The target is a molybdopterin-dependent oxidoreductase, possibly a single domain of it.

Target sequence: MTDLETHEVPASVSTDDWRLQITGAVERPRQYTEGEIRESRLETFTQDFECVEGWVATGLDWKGVRVGTLLDEADPVDEGYGLVRSMDEGYACSFRLDRLRDAVVALEVDGEALPVEHGGPARLVPTDDGRDCWESVKWVTEIQISEEEPTKDDTASDIALSRID

Starting minibinder sequence: SKRMLLKALMLMVKVARRKGYDFNDDEDAERVFEEAAKHKGEAARFVANLSPEERKKTLALLRQLAKDPHFNALLRHQ

Every structure and change in binding described here comes from computation, not from measurement.

Round 1 applies Leu61→Asn/His70→Tyr to the starting binder, our first template. Leu61, in helix 4, rests on target Ile164, and His70, in helix 5, on target Ala156 and Ile159. Given these mutations, the variant is expected to surpass the template in binding. Asn61 stays on Ile164, Tyr70 extends to target Gly90, and binder Gln64 gains a hydrogen bond to the backbone of target Arg163. The larger ring may cover more surface, though the credit cannot be divided. This variant becomes the template.

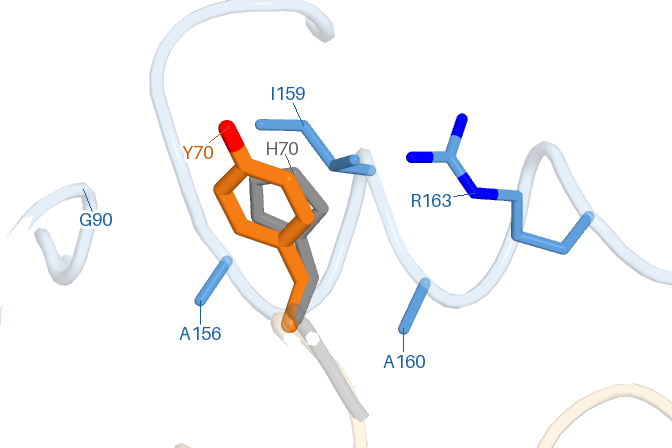
His70→Tyr near target Gly90, Ala156 and Ile159, with the old side chain gray, the new one orange and target residues blue. Each close-up shows one of several predicted models, with close polar atoms joined by dashes; the text follows the consensus of the predictions, so the two can differ.

Round 2 tests His39→Lys/His77→Gln. His39, in a loop, touches target Glu53. His77, in helix 5, hydrogen-bonds to target Asp88 and nestles among Tyr91, Val137, Lys138 and Trp139. The pair leaves the predicted hold on the target about as it was. Lys39 only grazes Glu53. Gln77 bonds to target Ser86 instead of Asp88 and keeps the backbone bonds to target Arg123 and Lys138, so one polar side chain seems able to replace another. The template stays.

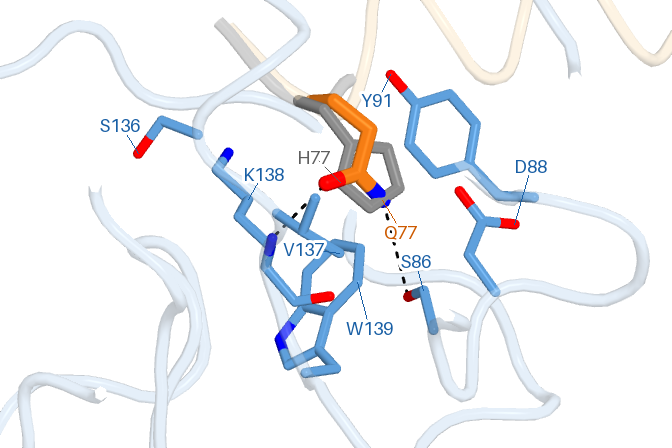
His77→Gln among target Ser86, Asp88, Tyr91 and Lys138.

Round 3 brings Asp68→Ser/Ala73→Arg. Asp68, in the loop before helix 5, forms a salt bridge with target Arg163, and Ala73 lies against target Tyr91. Introduced into the binder, these give a predicted affinity that is severely compromised. Ser68 finds no lasting partner, and binder Leu65 also leaves Arg163. Arg73 reaches target Gly90 and the backbone of Glu89, while binder Tyr70 loses Gly90. The missing charge pair, crowding by arginine, or both could be responsible.

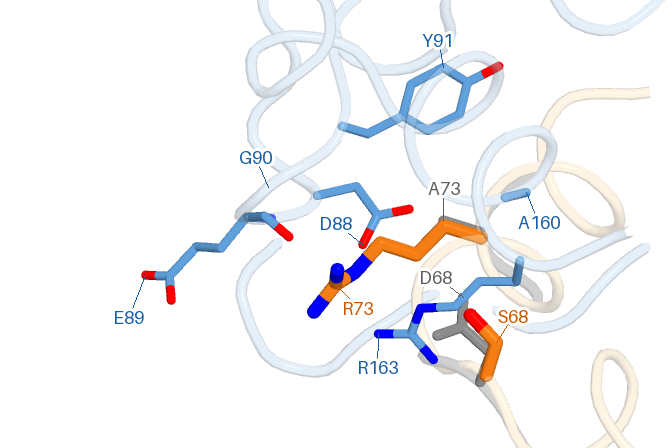
Asp68→Ser/Ala73→Arg near target Glu89, Gly90, Tyr91 and Arg163.

Round 4 tries Lys7→Arg/Gln78→Leu. Lys7, in helix 1, lies on target Val52 and Trp134 and pairs with Asp132. The terminal Gln78 touches target His7 and Cys133, and its backbone bonds to Arg123. The variant is expected to roughly equal the template in binding, and is not kept. Arg7 retains only Trp134, while Leu78 meets Val52, Cys133 and Trp134 and preserves the backbone bond. New nonpolar contact may offset the lost salt bridge.

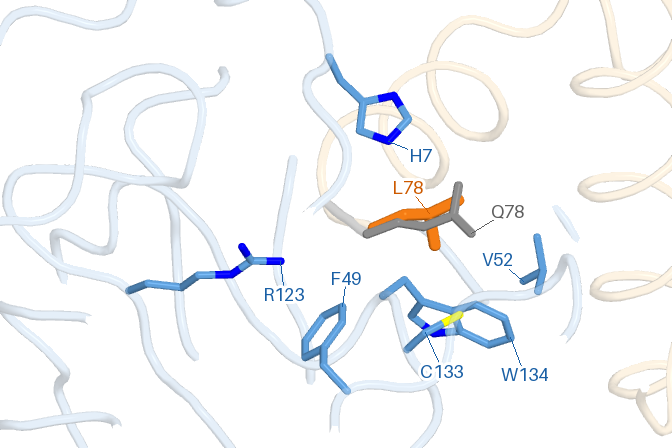
Gln78→Leu beside target Val52, Cys133 and Trp134.

Round 5 makes Arg3→Met/Leu75→Ile. Arg3, in helix 1, forms a salt bridge with target Asp132, and Leu75, in helix 5, bonds through its backbone to target His7. The mutations leave the modelled hold tighter. Met3 settles on target Trp134, Ile75 keeps the backbone bond, and binder Lys2 and Leu6 gain contact with target Ile164. A flexible, nonpolar side chain on tryptophan plausibly outweighs an exposed salt bridge, although Ile75 may contribute. This is the new template.

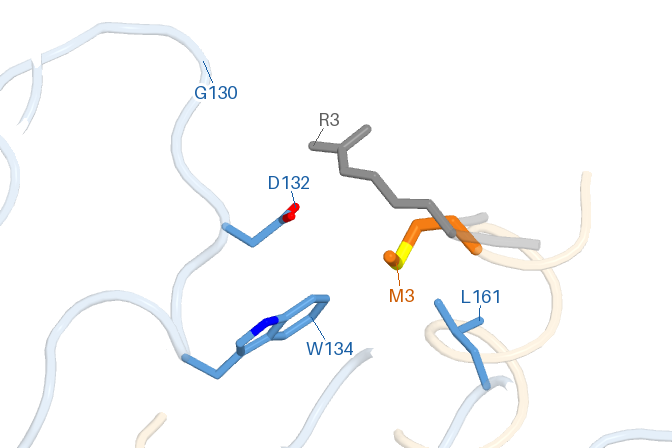
Arg3→Met near target Asp132, Trp134 and Leu161.

Round 6 examines Tyr70→Phe/Gln78→Asn. In this template Tyr70 covers target Gly90, Ala156, Ile159 and Arg163, while Gln78 touches target Val52 and Cys133. The predicted affinity is compromised, so the template stands. Phe70 keeps the same neighbors. Asn78 gains a hydrogen bond to the Val52 backbone, but binder residues 77 and 78 both lose their backbone bonds to target Arg123. The shorter side chain may pull the tail out of place, though the missing hydroxyl at 70 could also matter.

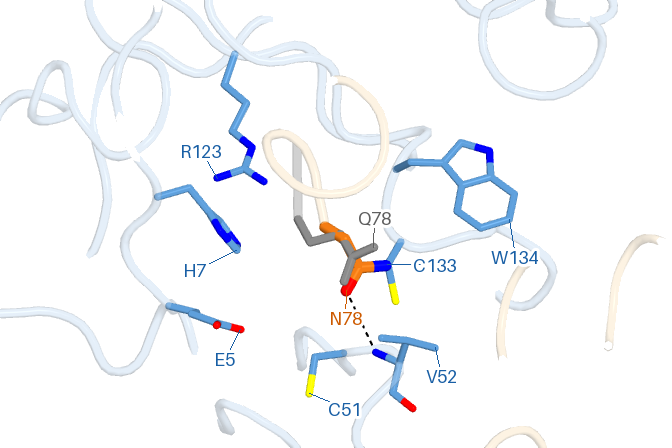
Gln78→Asn near target Val52, Arg123 and Cys133.

Round 7 introduces Lys14→Met/Arg76→Val. Lys14, in helix 1, forms salt bridges with target Glu5 and Glu53. Arg76, in helix 5, pairs with target Asp88 and lies along Glu8 and Pro10. The variant is expected to bind about as well as the template, which remains. Met14 touches target Val52 and Glu53, and Val76 touches Pro10 and Trp139. Nonpolar packing apparently makes up for the charge pairs.

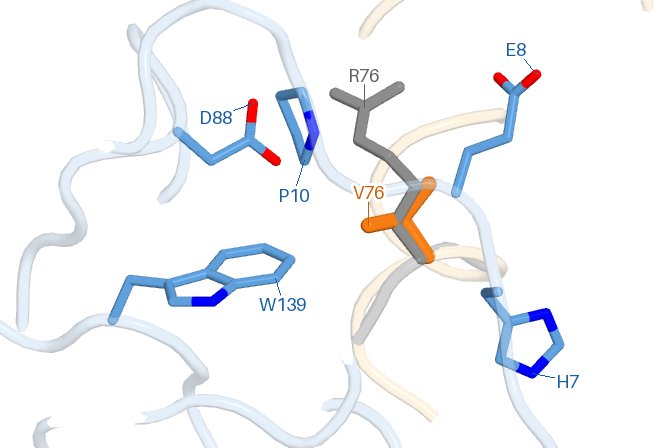
Arg76→Val near target Pro10, Asp88 and Trp139.

Round 8 combines Leu6→Tyr/Ala73→Gly. Leu6, in helix 1, sits on target Leu161 and Ile164, and Ala73 on target Tyr91. These leave the predicted hold much looser. Tyr6 gives up Ile164, touches target Ala160 and bonds to the Ser157 backbone, while Gly73 hardly reaches Tyr91. A hydroxyl may suit this greasy patch poorly, and glycine both removes a methyl group and tends to destabilize helices. Either could explain the drop.

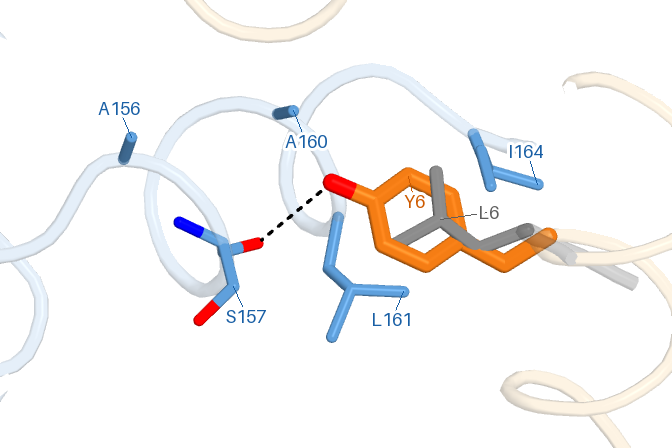
Leu6→Tyr near target Ser157, Ala160, Leu161 and Ile164.

Round 9 tests Asn61→Phe/Leu74→Met. Asn61 touches target Ile164 and bonds to the Asp165 backbone. Leu74, in helix 5, fits among target Tyr91, Trp134, Ala156 and Ser157. The computed affinity is essentially conserved, and the template is retained. Phe61 keeps Ile164 without the hydrogen bond. Met74 meets the same residues as leucine, probably because it is similarly sized and nonpolar.

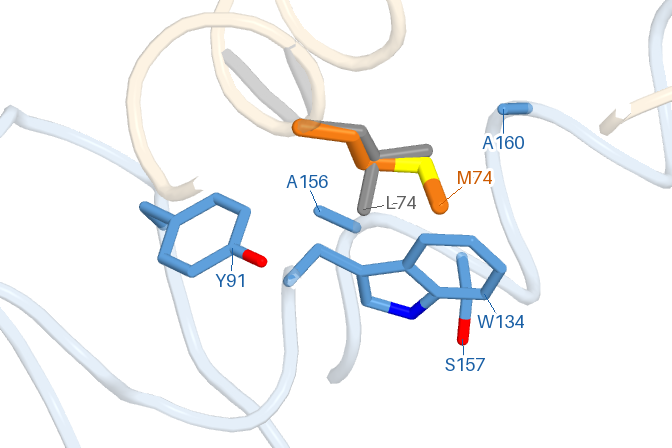
Leu74→Met among target Tyr91, Trp134, Ala156 and Ser157.

Round 10 repeats His39→Lys/His77→Gln on the current template, where His39 still touches target Glu53 and His77 bonds to target Asp88. The variant is expected to match the template, and is set aside. Gln77 again switches to target Ser86 with its backbone bonds intact, and binder Lys14 loses its salt bridge to Glu53. That charge pair seems dispensable, as in round 7.

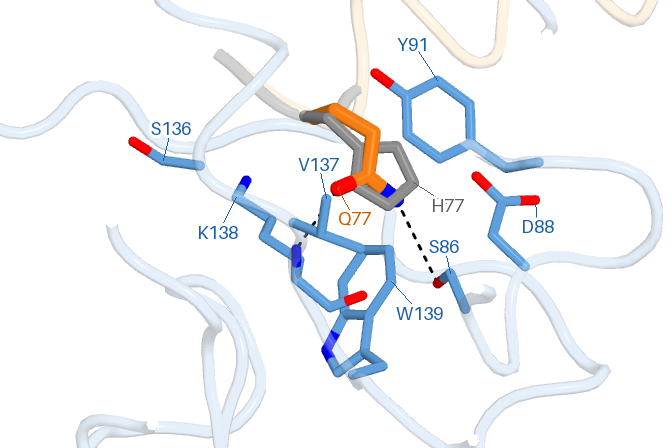
His77→Gln beside target Ser86, Asp88 and Trp139.

Round 11 applies Leu6→Phe/His39→Tyr, replacing the leucine on target Leu161 and Ile164 and the histidine on target Glu53. The modelled hold stays much as it was, and so does the template. Phe6 keeps both partners and adds target Trp134 and Ala160, while Tyr39 adds target Trp55. More contact need not mean better predicted binding. Still, a ring appears to fit at 6, which points to the hydroxyl or Gly73 in round 8.

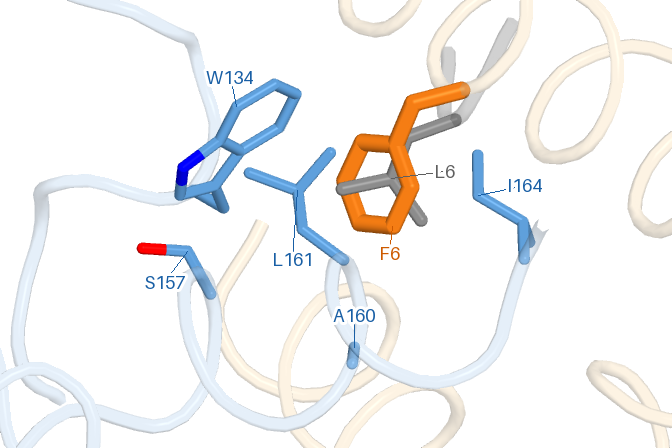
Leu6→Phe among target Trp134, Ala160, Leu161 and Ile164.

Round 12 tries Lys19→Asn/His77→Gln. Lys19, in helix 1, has no persistent contact with the target, while His77 has its bond to target Asp88. The predicted affinity is roughly conserved, and neither mutation is adopted. Asn19 also stays clear of the target, and Gln77 bonds to target Ser86. This is nearly a test of position 77 alone, and it suggests that glutamine is an even trade.

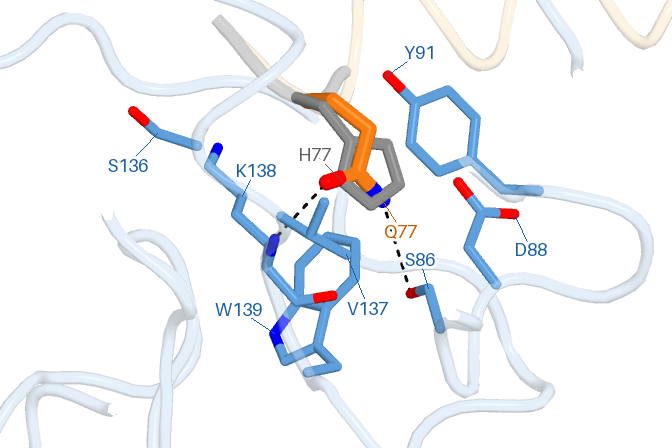
His77→Gln near target Ser86, Tyr91 and Lys138.

Round 13 makes Pro69→Gly/Ile75→Met in helix 5. Pro69 merely brushes target Arg163, and Ile75 has its backbone bond to target His7. The variant is expected to fall short of the template. Gly69 makes no stable contact, Met75 keeps the bond, and binder Lys2 and Tyr70 lose some target contacts. The mutated residues' own contacts explain little. Trading rigid proline for glycine may loosen the start of the helix, but an effect of Met75 cannot be excluded.

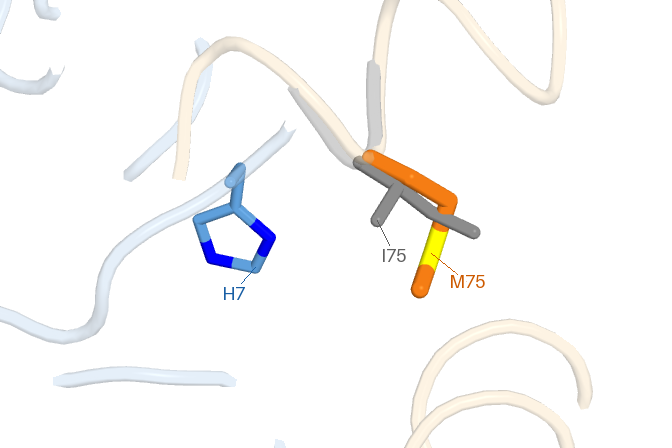
Ile75→Met beside target His7.

Round 14 brings Leu6→Lys/Leu74→Arg. Leu6 rests on target Leu161 and Ile164, and Leu74 among target Tyr91, Trp134, Ala156 and Ser157. The pair leaves the predicted hold far looser. Lys6 retains only Leu161. Arg74 forms a salt bridge with target Asp158 but abandons Ala156 and Ser157. Both positions accepted nonpolar substitutes, so the likely cost is placing charge against hydrophobic surface, though each mutation's share is unknown.

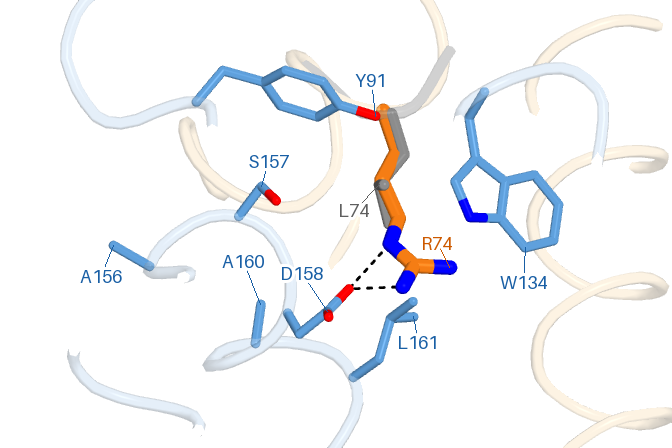
Leu74→Arg near target Tyr91, Trp134 and Asp158.

Round 15 examines Leu9→Thr/Gln64→Ile. Leu9, in helix 1, touches target Ile164, and Gln64, in helix 4, bonds to the backbone of target Arg163. The computed affinity is about conserved, and the template stays. Thr9 loses steady contact and Ile64 scarcely meets Arg163, while binder Leu65 gains target Ala160. These contacts near the end of the target chain seem to matter little.

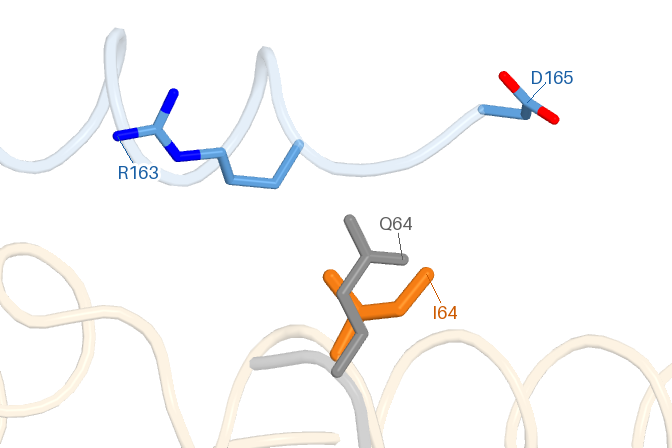
Gln64→Ile near target Arg163 and Asp165.

Round 16 introduces Leu11→Ile/Asn61→Arg. Leu11, in helix 1, lies on target Glu53, and Asn61 contacts target Ile164 and the Asp165 backbone. The variant is expected to be on a par with the template, and is not carried forward. Ile11 adds target Val52, and Arg61 keeps only Ile164. With both phenylalanine and arginine accepted, position 61 looks permissive.

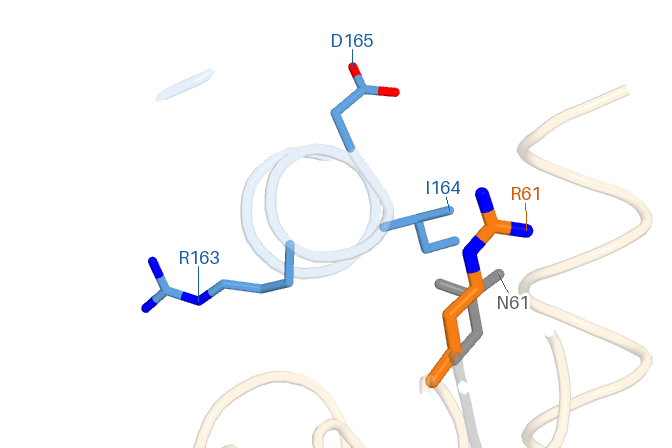
Asn61→Arg near target Ile164 and Asp165.

Round 17 tests Phe71→Tyr/Arg76→Tyr in helix 5. Phe71 only skims target Ala160, while Arg76 pairs with target Asp88 and lies along Glu8 and Pro10. The mutations leave the predicted hold much looser. Tyr71 still barely reaches Ala160. Tyr76 bonds to Glu8 but loses Asp88 and Pro10, and binder Ile75 loses target His7. The Val76 variant also lacked the Asp88 and His7 bonds without a predicted penalty, so a poor fit at Pro10 or the added hydroxyl at 71 is the likelier cause.

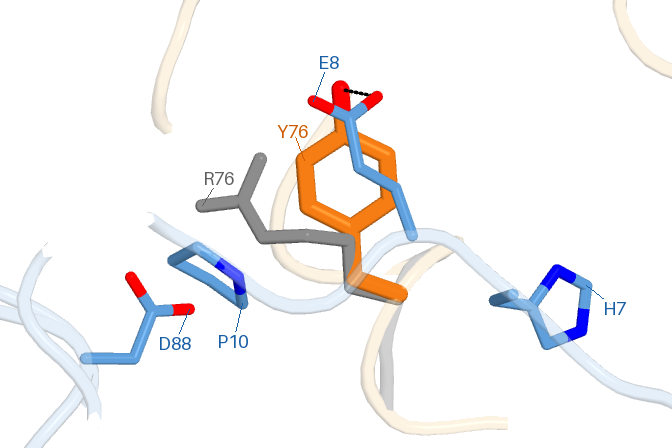
Arg76→Tyr near target Glu8, Pro10 and Asp88.

The best design is the template from round 5, carrying Arg3→Met/Leu61→Asn/His70→Tyr/Leu75→Ile. Its interface is modelled with confidence, and it is predicted to bind far better than the starting design.

Final sequence: SKMMLLKALMLMVKVARRKGYDFNDDEDAERVFEEAAKHKGEAARFVANLSPEERKKTLANLRQLAKDPYFNALIRHQ

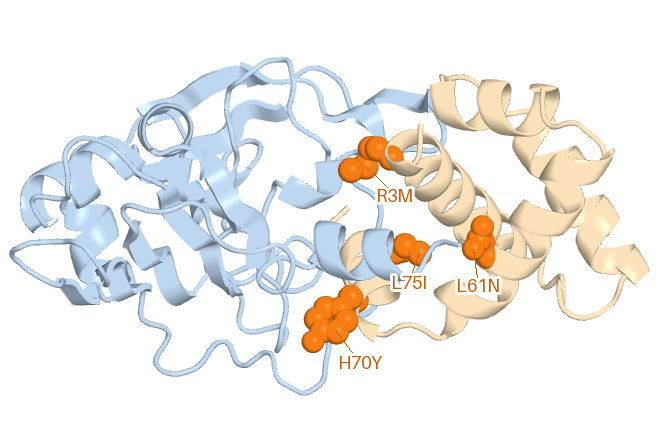
The final complex, with the target pale blue, the binder pale orange and the side chains that differ from the start as orange spheres.

The predictions favor a binder whose helices 1 and 5 cover the nonpolar surface around target Tyr91, Trp134, Ala156, Leu161 and Ile164. On the binder, that means methionine at 3, leucine or phenylalanine at 6, leucine or methionine at 74, and tyrosine at 70, with Met10 also resting on Trp134. They favor keeping the small Ala73 against target Tyr91, Asp68 opposite target Arg163, and Pro69 and Ile75 in place. Histidine or glutamine serves at 77, arginine or valine at 76, and glutamine or leucine at 78, all preserving the tail's backbone bonds to target Arg123 and Lys138. Binder positions 9, 11, 14, 19, 39, 61 and 64 appear tolerant.

Since the mutations came in pairs, the warnings are provisional. The predictions argue against charge at binder positions 6 and 74, arginine or glycine at 73, glycine at 69, tyrosine at 6, 71 or 76, and changes that detach the tail from target Arg123.